Client: How can a small helical binder grip a surface that mixes exposed aromatic rings with charged side chains and open backbone groups?

Consultant: It has to cover the rings while replacing any hydrogen bonds to water that it displaces. Here that surface belongs to a DUF4303 domain-containing protein from Enterococcus. Every structure and outcome we discuss is computed, not measured in an assay.

Client: The target is MSSFDIFSQELTEQLPAVIEEILSIPSENRVYSIAFITTDDFYGFYVSFDYDTVDNPHNIWEHFEWKHAIYPSFLYQTLVDIVEASTIDFTRTSDEKWAFAEQLMVLLNKHIQALSHEVFEKYGYQKENILFFTTMSDGDYMDELLTESAKLFNQSGTFEKYQISLET

The starting minibinder is MTEKEIRKKAMKKMQKFIQYIMIYVYQMSPDSLGPKAFEKIQKLREDMIDQFKNGGDPPPFDESYVKEVAEEIVAEIKKENQ

Here is the predicted structure of the unmutated complex.
């Protein structure tokens, strides 16, 4: 079984619990976005989230300032093993590095799409009302990954609708 | 670069160092990476974000500092698990 197959299986088994941990937190405000944040060398993901407030409606581009985060351990071990076994030079921008980022994005998309609506409805949320994305905490791909994943992870038009609401 | 751009760049580096602390905790003591470690790391991250938003100076983030913080977290977790 490849390290990517192992990571995919861990996502199958553990991603629902990650989402439930976030959504179960009592708050006066509603979670509007959940993001999988890695480094520019892909050394693990933390999962950050933000609450819908009028004071900061477009803060997804400043996701690195979000205070709320959890740190699922499987997002560090298996991904780091993949990176350390790779021959890709992650210290430089390259087609191979971008292809690796796309591979992770496609994998995350598969598992986000597979999340049962019941996971969200259990806590009074609708899956369609949460904006999912992935990006880097720093690095050249930060804006590109955010944009591509926000279009890919969500229902068609969700990212555009969110952006329009920020302009008004 | 403007002061705002310098501040944003420093905040992004702080987040990268937080993620590296997680990795070092795992590498030093895999059994230590769990809910107690996550609470300590999240509090550190929250404190650093608050410090930065309030205009404070960031602590120096180099490999020796990151490892020292990870060692302290592992030691605390092992003590708490006694």
């Amino acid at each position: 079984m490849s390290s990517f197959d192992i990571f995919s299986q861990e996502l199958t088994e553990q991603l629902p619990a990650v989402i439930e941990e976030i959504l179960s937190i009592p708050s006066e405000n509603r979670v509007y976005s959940i993001a999988f944040i890695t480094t520019d060398d892909f050394y693990g993901f933390y999962v950050s989230f933000d609450y819908d407030t009028v004071d900061n409606p477009h803060n997804i581009w400043e996701h690195f300032e979000w205070k709320h985060a959890i740190y699922p351990s499987f997002l560090y071990q298996t991904l780091v093993d993949i990176v350390e076994a790779s021959t890709i030079d992650f210290t430089r921008t390259s087609d191979e590095k971008w292809a690796f980022a796309e591979q992770l994005m496609v994998l995350l998309n598969k598992h986000i799409q597979a999340l049962s609506h019941e996971v969200f409805e259990k806590y009074g949320y609708q899956k369609e009302n949460i904006l999912f994305f992935t990006t880097m905490s720093d690095g050249d791909y930060m804006d590109e990954l955010l944009t591509e994943s926000a279009k890919l992870f969500n229902q068609s038009g969700t990212f555009e609708k969110y952006q329009i609401s920020l302009e008004t | 670069m403007t002061e705002k751009e310098i501040r944003k760049k420093a905040m992004k580096k702080m987040q990268k160092f937080i993620q590296y602390i997680m990795i070092y905790v795992y590498q030093m003591s895999p059994d230590s990476l769990g809910p107690k470690a996550f609470e300590k790391i999240q509090k550190l991250r929250e404190d650093m974000i608050d410090q930065f938003k309030n205009g404070g100076d960031p602590p120096p983030f180099d490999e020796s500092y990151v490892k020292e913080v990870a060692e302290e977290i592992v030691a605390e977790i092992k003590k708490e698990n006694q």

Substitutions are on the binder, and the residues they contact are the target's. What does trial 1, K12L+I41F, do?

Consultant: Predicted affinity hardly moves, so the start remains the running best. In helix 1, L12 still touches F64 and M142 but leaves D138. In helix 2, F41 loses isoleucine's contact with Y71. Extra greasiness brings no evident gain.

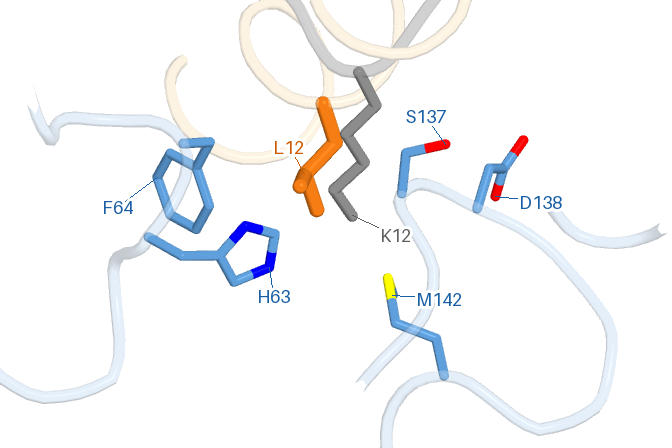
K12L near target F64, D138 and M142, with the old side chain gray, the new one orange and target residues blue. Here and below, any dashes link polar atoms that lie close in one sampled model; some don't hold up in repeat predictions, and the text doesn't count them.

Client: Trial 2 is F38N+K53R, both in helix 2.

Consultant: It comes out far ahead in the prediction and becomes the running best. N38 lies against Y71, as phenylalanine did, but also hydrogen-bonds to its backbone. Where lysine merely touched E65, R53 forms a salt bridge and a backbone hydrogen bond. Satisfying those polar groups plausibly helps, though neither substitution is isolated.

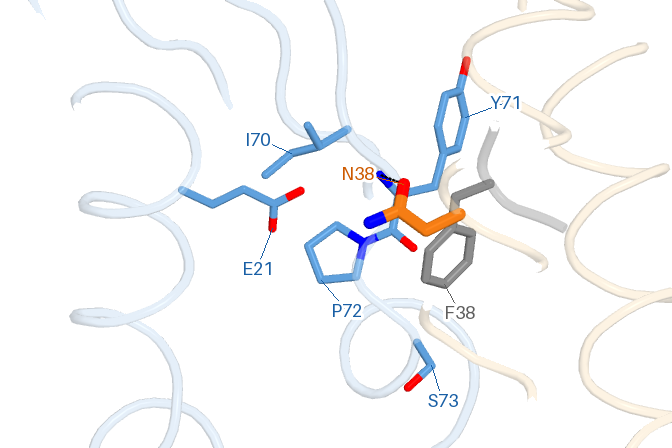
F38N beside target E21, I70 and Y71.

Client: And trial 3, M11L+M22A+Q27K, in helix 1?

Consultant: That is predicted to boost binding, and all three carry forward. L11 keeps methionine's contacts with F64 and E65, and little A22 still meets Y71 and Y76. K27 grazes E84, where glutamine had no lasting partner. The binder's Y26 now rests on Y71, so the helix may sit more snugly.

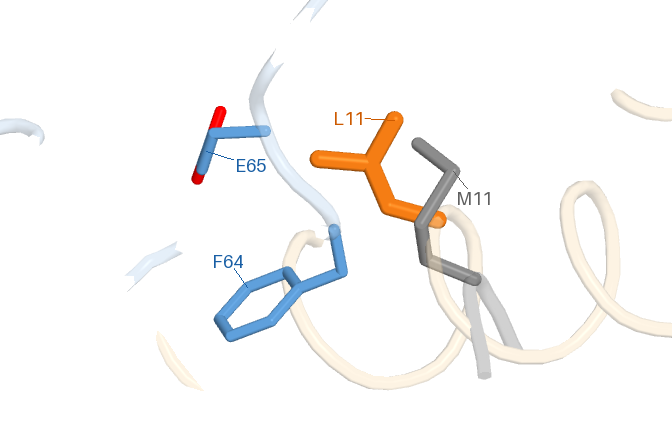
M11L beside target F64 and E65.

Client: Trial 4 tries I41Y+E46G+D50F in helix 2.

Consultant: It falls far behind in the prediction, with no reliable binding arrangement, so its contacts are unknown. Previously I41 touched Y71, E46 hydrogen-bonded to H68, and D50 paired with K67. Glycine may also weaken the helix.

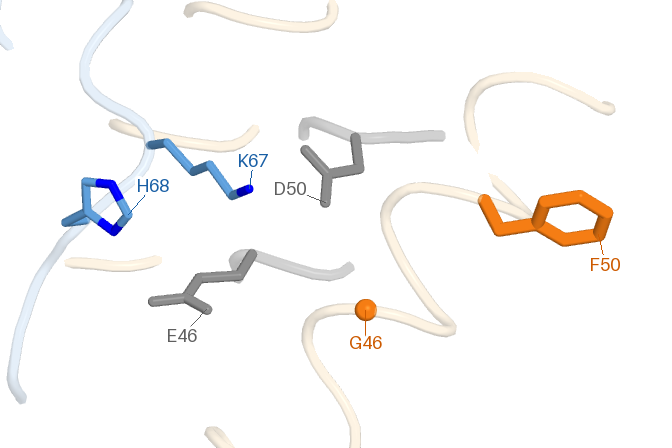
E46G+D50F near target K67 and H68, laid onto the earlier design's pose.

Client: What about trial 5, Q15D+I41L+E46K?

Consultant: Predicted affinity increases, making this the running best. In helix 1, glutamine hydrogen-bonded to Y46 and the F64 backbone; D15 bonds to Y46, H63 and S137. A carboxylate probably suits that cluster of potential donors, though the credit is shared. L41 retains Y71, while K46 still touches K67 but gives up H68.

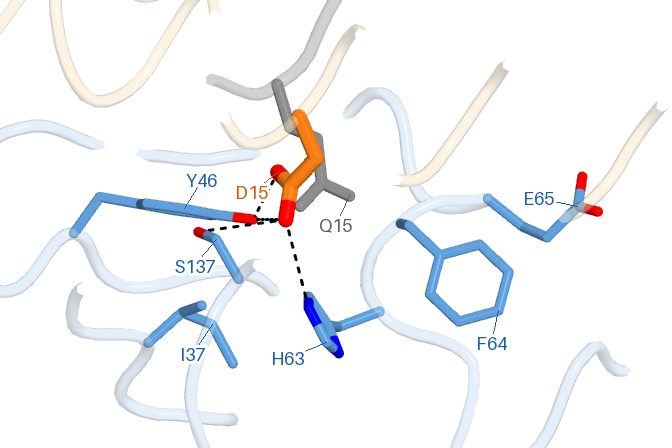
Q15D among target Y46, H63, F64 and S137.

Client: Trial 6 brings L33M+I49V+F61V.

Consultant: This design is predicted to bind more weakly and is dropped. In helix 2, M33 gains contact with S73 and Y76, and V49 keeps K67. Loop position 61 stays off the target. The binder's D15 and Q19 lose hydrogen bonds, perhaps because smaller side chains loosen the fold.

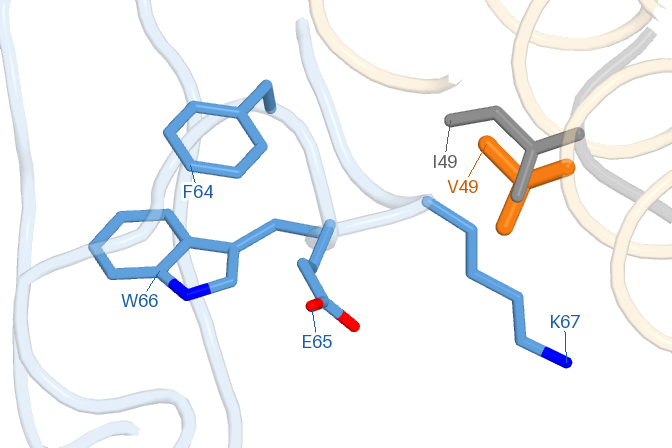
I49V near target W66 and K67.

Client: How does trial 7, Y26F+R45H+Y65N, fare?

Consultant: It comes out level in the prediction, so the running best stands. F26, in helix 1, keeps its aromatic neighbours but loses the bonds to Y71 and Q77. In helix 2, R45 bonded to Y46 and the H63 and W66 backbones; histidine keeps the W66 bond and adds one to Y71, which may compensate. Position 65, in helix 3, touches the target in neither design.

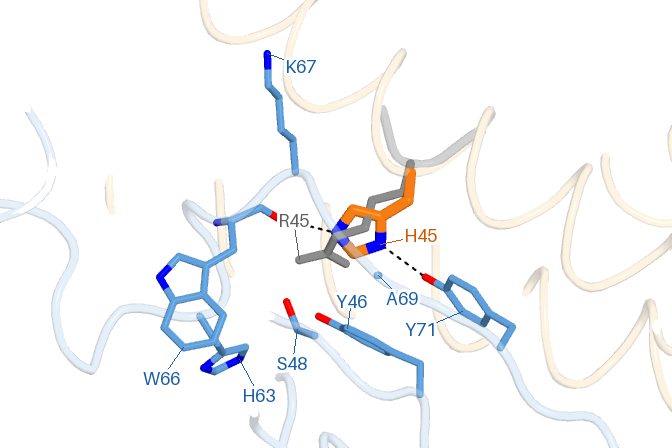
R45H among target Y46, H63, W66 and Y71.

Client: Trial 8 is I18V+A22S+R53E.

Consultant: Predicted binding is essentially unchanged, and nothing carries forward. In helix 1, V18 meets Y71 more fully than isoleucine did, and S22 adds a hydrogen bond to Y76. E53 abandons E65, so arginine's salt bridge is either dispensable or offset by these gains.

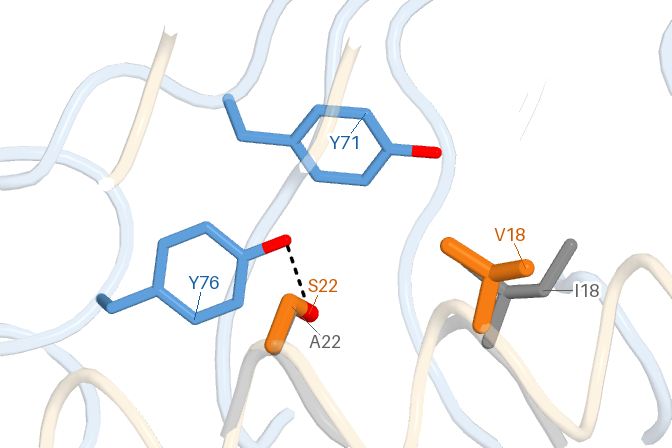
I18V+A22S beside target Y71 and Y76.

Client: What happens in trial 9, A22M+L41G+R45E?

Consultant: Predicted affinity decreases sharply, and the design is discarded. M22 loses Y76, and G41 only brushes Y71. E45 bonds to Y71 but forfeits all of arginine's hydrogen bonds. A likely problem is that a carboxylate cannot donate to backbone carbonyls.

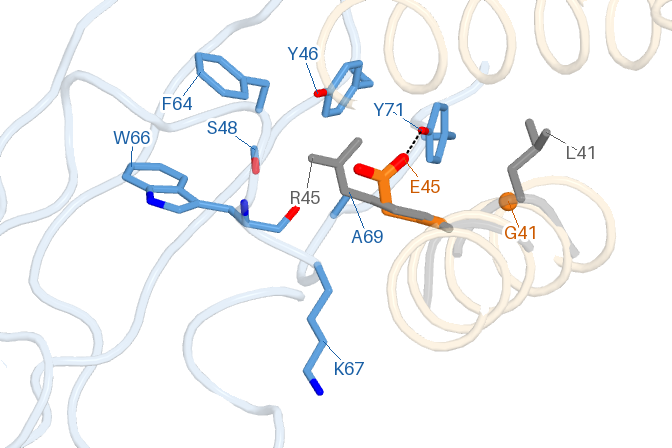
L41G+R45E near target Y46, W66 and Y71.

Client: Trial 10 combines R7K+I23N+R45E.

Consultant: This too lands far behind in the prediction. In helix 1, K7 loses arginine's salt bridge with E65, and N23 keeps Y43 but leaves Y76. E45 touches only Y71. Two setbacks sharing R45E make it a suspect, without isolating it.

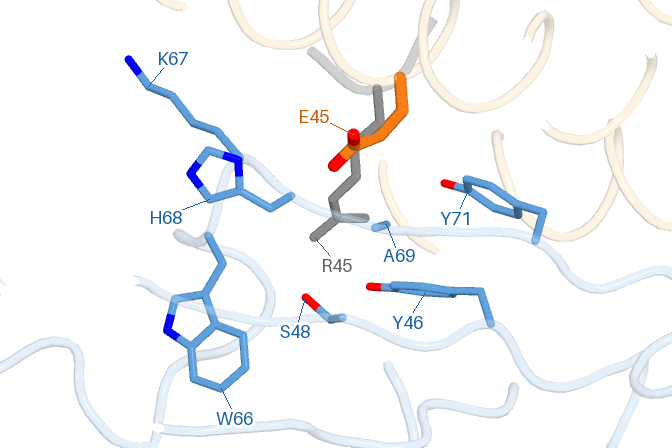
R45E near target Y46, W66 and Y71.

Client: And trial 11, R45I+K46Y+R53I, all in helix 2?

Consultant: It is predicted to diminish binding greatly, so the running best stays. Y46 of the binder touches K67 as lysine did, but both isoleucines lose hold of the target. Hydrocarbon cannot replace arginine's hydrogen bonds. Since trial 8 tolerated losing R53, position 45 seems the likelier cause.

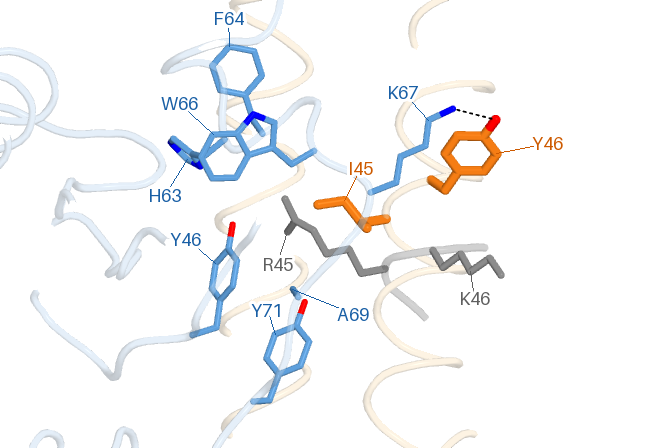
R45I+K46Y near target H63, W66 and K67.

Client: Trial 12 tries L11F+L41Y.

Consultant: It is predicted to bind far more weakly and is set aside. F11 adds F64 to leucine's E65 contact, and Y41 still touches Y71, so local contacts explain little. The binder's D15 and Q19 lose hydrogen bonds, hinting at a shifted fit.

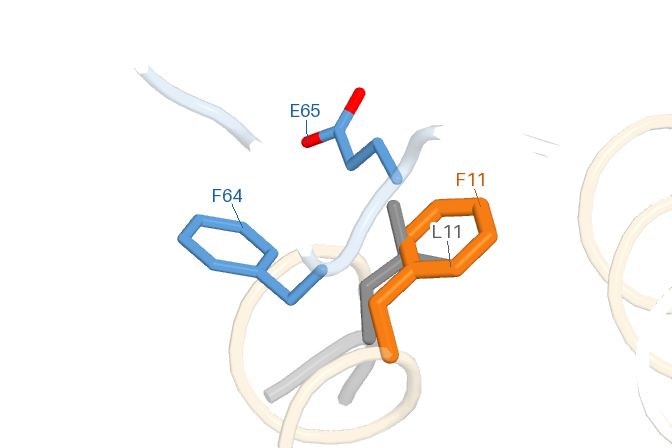
L11F beside target F64 and E65.

Client: What of trial 13, I23L+R45S+D50S?

Consultant: It comes out behind in the prediction and isn't kept. L23 loses Y76, and S50 loses the K67 salt bridge. S45 bonds to Y71, but serine is probably too short to reach the backbone that arginine held.

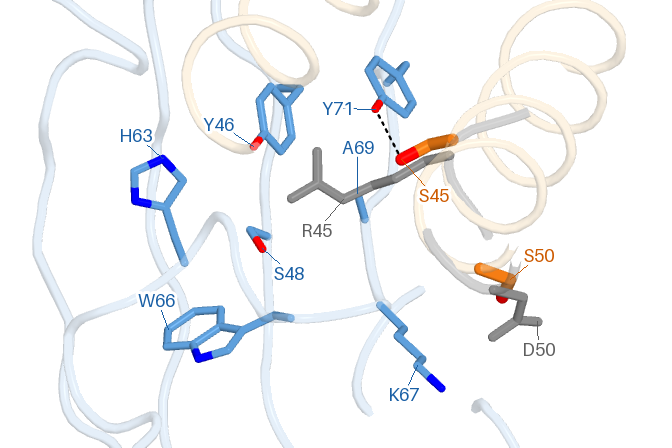
R45S+D50S near target W66, K67 and Y71.

Client: Trial 14 is K8R+K16L+R45P.

Consultant: Predicted affinity decreases steeply, and the model finds no trustworthy placement, so this is dropped. In helix 1, K8 had paired with E62, while K16 grazed S137 and D138. Proline removes R45's hydrogen bonds and probably distorts helix 2.

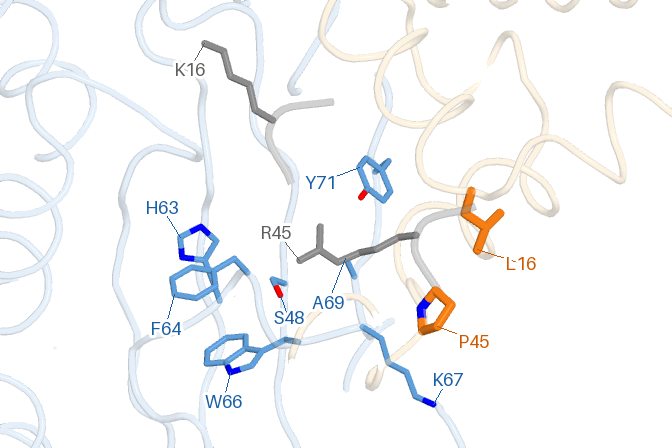
K16L+R45P near target H63, W66 and K67, laid onto the earlier design's pose.

Client: And trial 15, R7M+L11F+K16N?

Consultant: The prediction is a draw, leaving the running best in place. M7 loses the E65 salt bridge, F11 adds F64, and N16 hydrogen-bonds to S137. With L11F tolerated here, suspicion for trial 12 shifts toward L41Y.

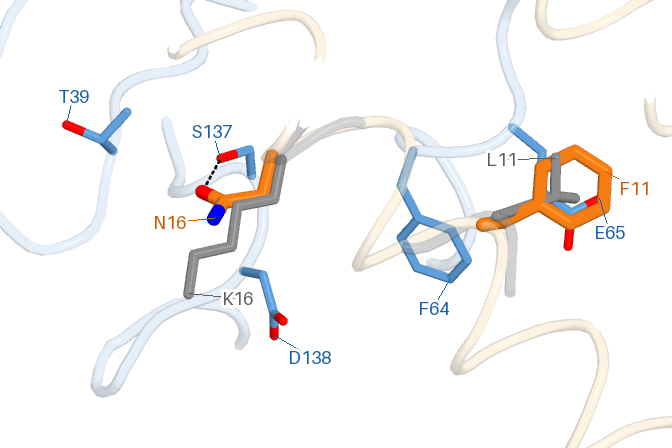
L11F+K16N near target F64, E65 and S137.

Client: Which design is best overall?

Consultant: Trial 5's, which is predicted to bind far more tightly than the start. It carries M11L+Q15D+M22A+Q27K+F38N+I41L+E46K+K53R and has a confidently modelled interface.

Its sequence is MTEKEIRKKALKKMDKFIQYIAIYVYKMSPDSLGPKANEKLQKLRKDMIDQFRNGGDPPPFDESYVKEVAEEIVAEIKKENQ

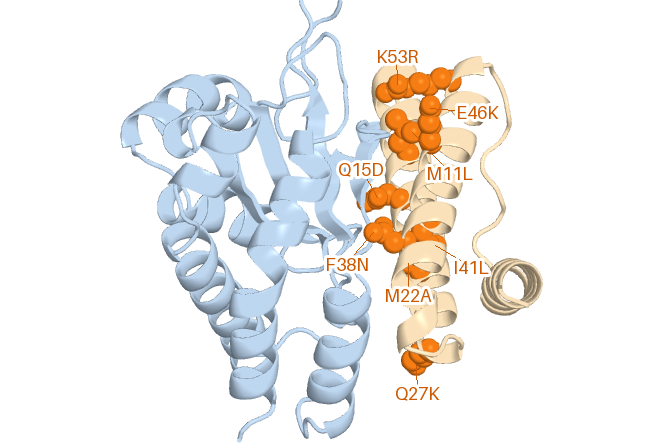
The final complex, with the target pale blue, the binder pale orange and side chains that differ from the start as orange spheres.

Client: So what does this target want?

Consultant: The predictions favor short polar side chains and compact packing around its tyrosines, though every substitution came with others. On binder helix 1, that means aspartate at 15 for target Y46, H63 and S137, and glutamine at 19 for the I37 and G44 backbones. A small residue at 22, isoleucine at 23 and an aromatic at 26 cover target Y43, Y71 and Y76.

On helix 2, they favor asparagine at 38 for target E21 and the Y71 backbone, leucine at 41, and a donor at 45 that reaches the W66 backbone: arginine, or possibly histidine. Salt bridges from binder positions 7 and 53 look more negotiable.

They disfavor acidic, very short or nonpolar side chains at 45, tyrosine or glycine at 41, and glycine or proline within helix 2.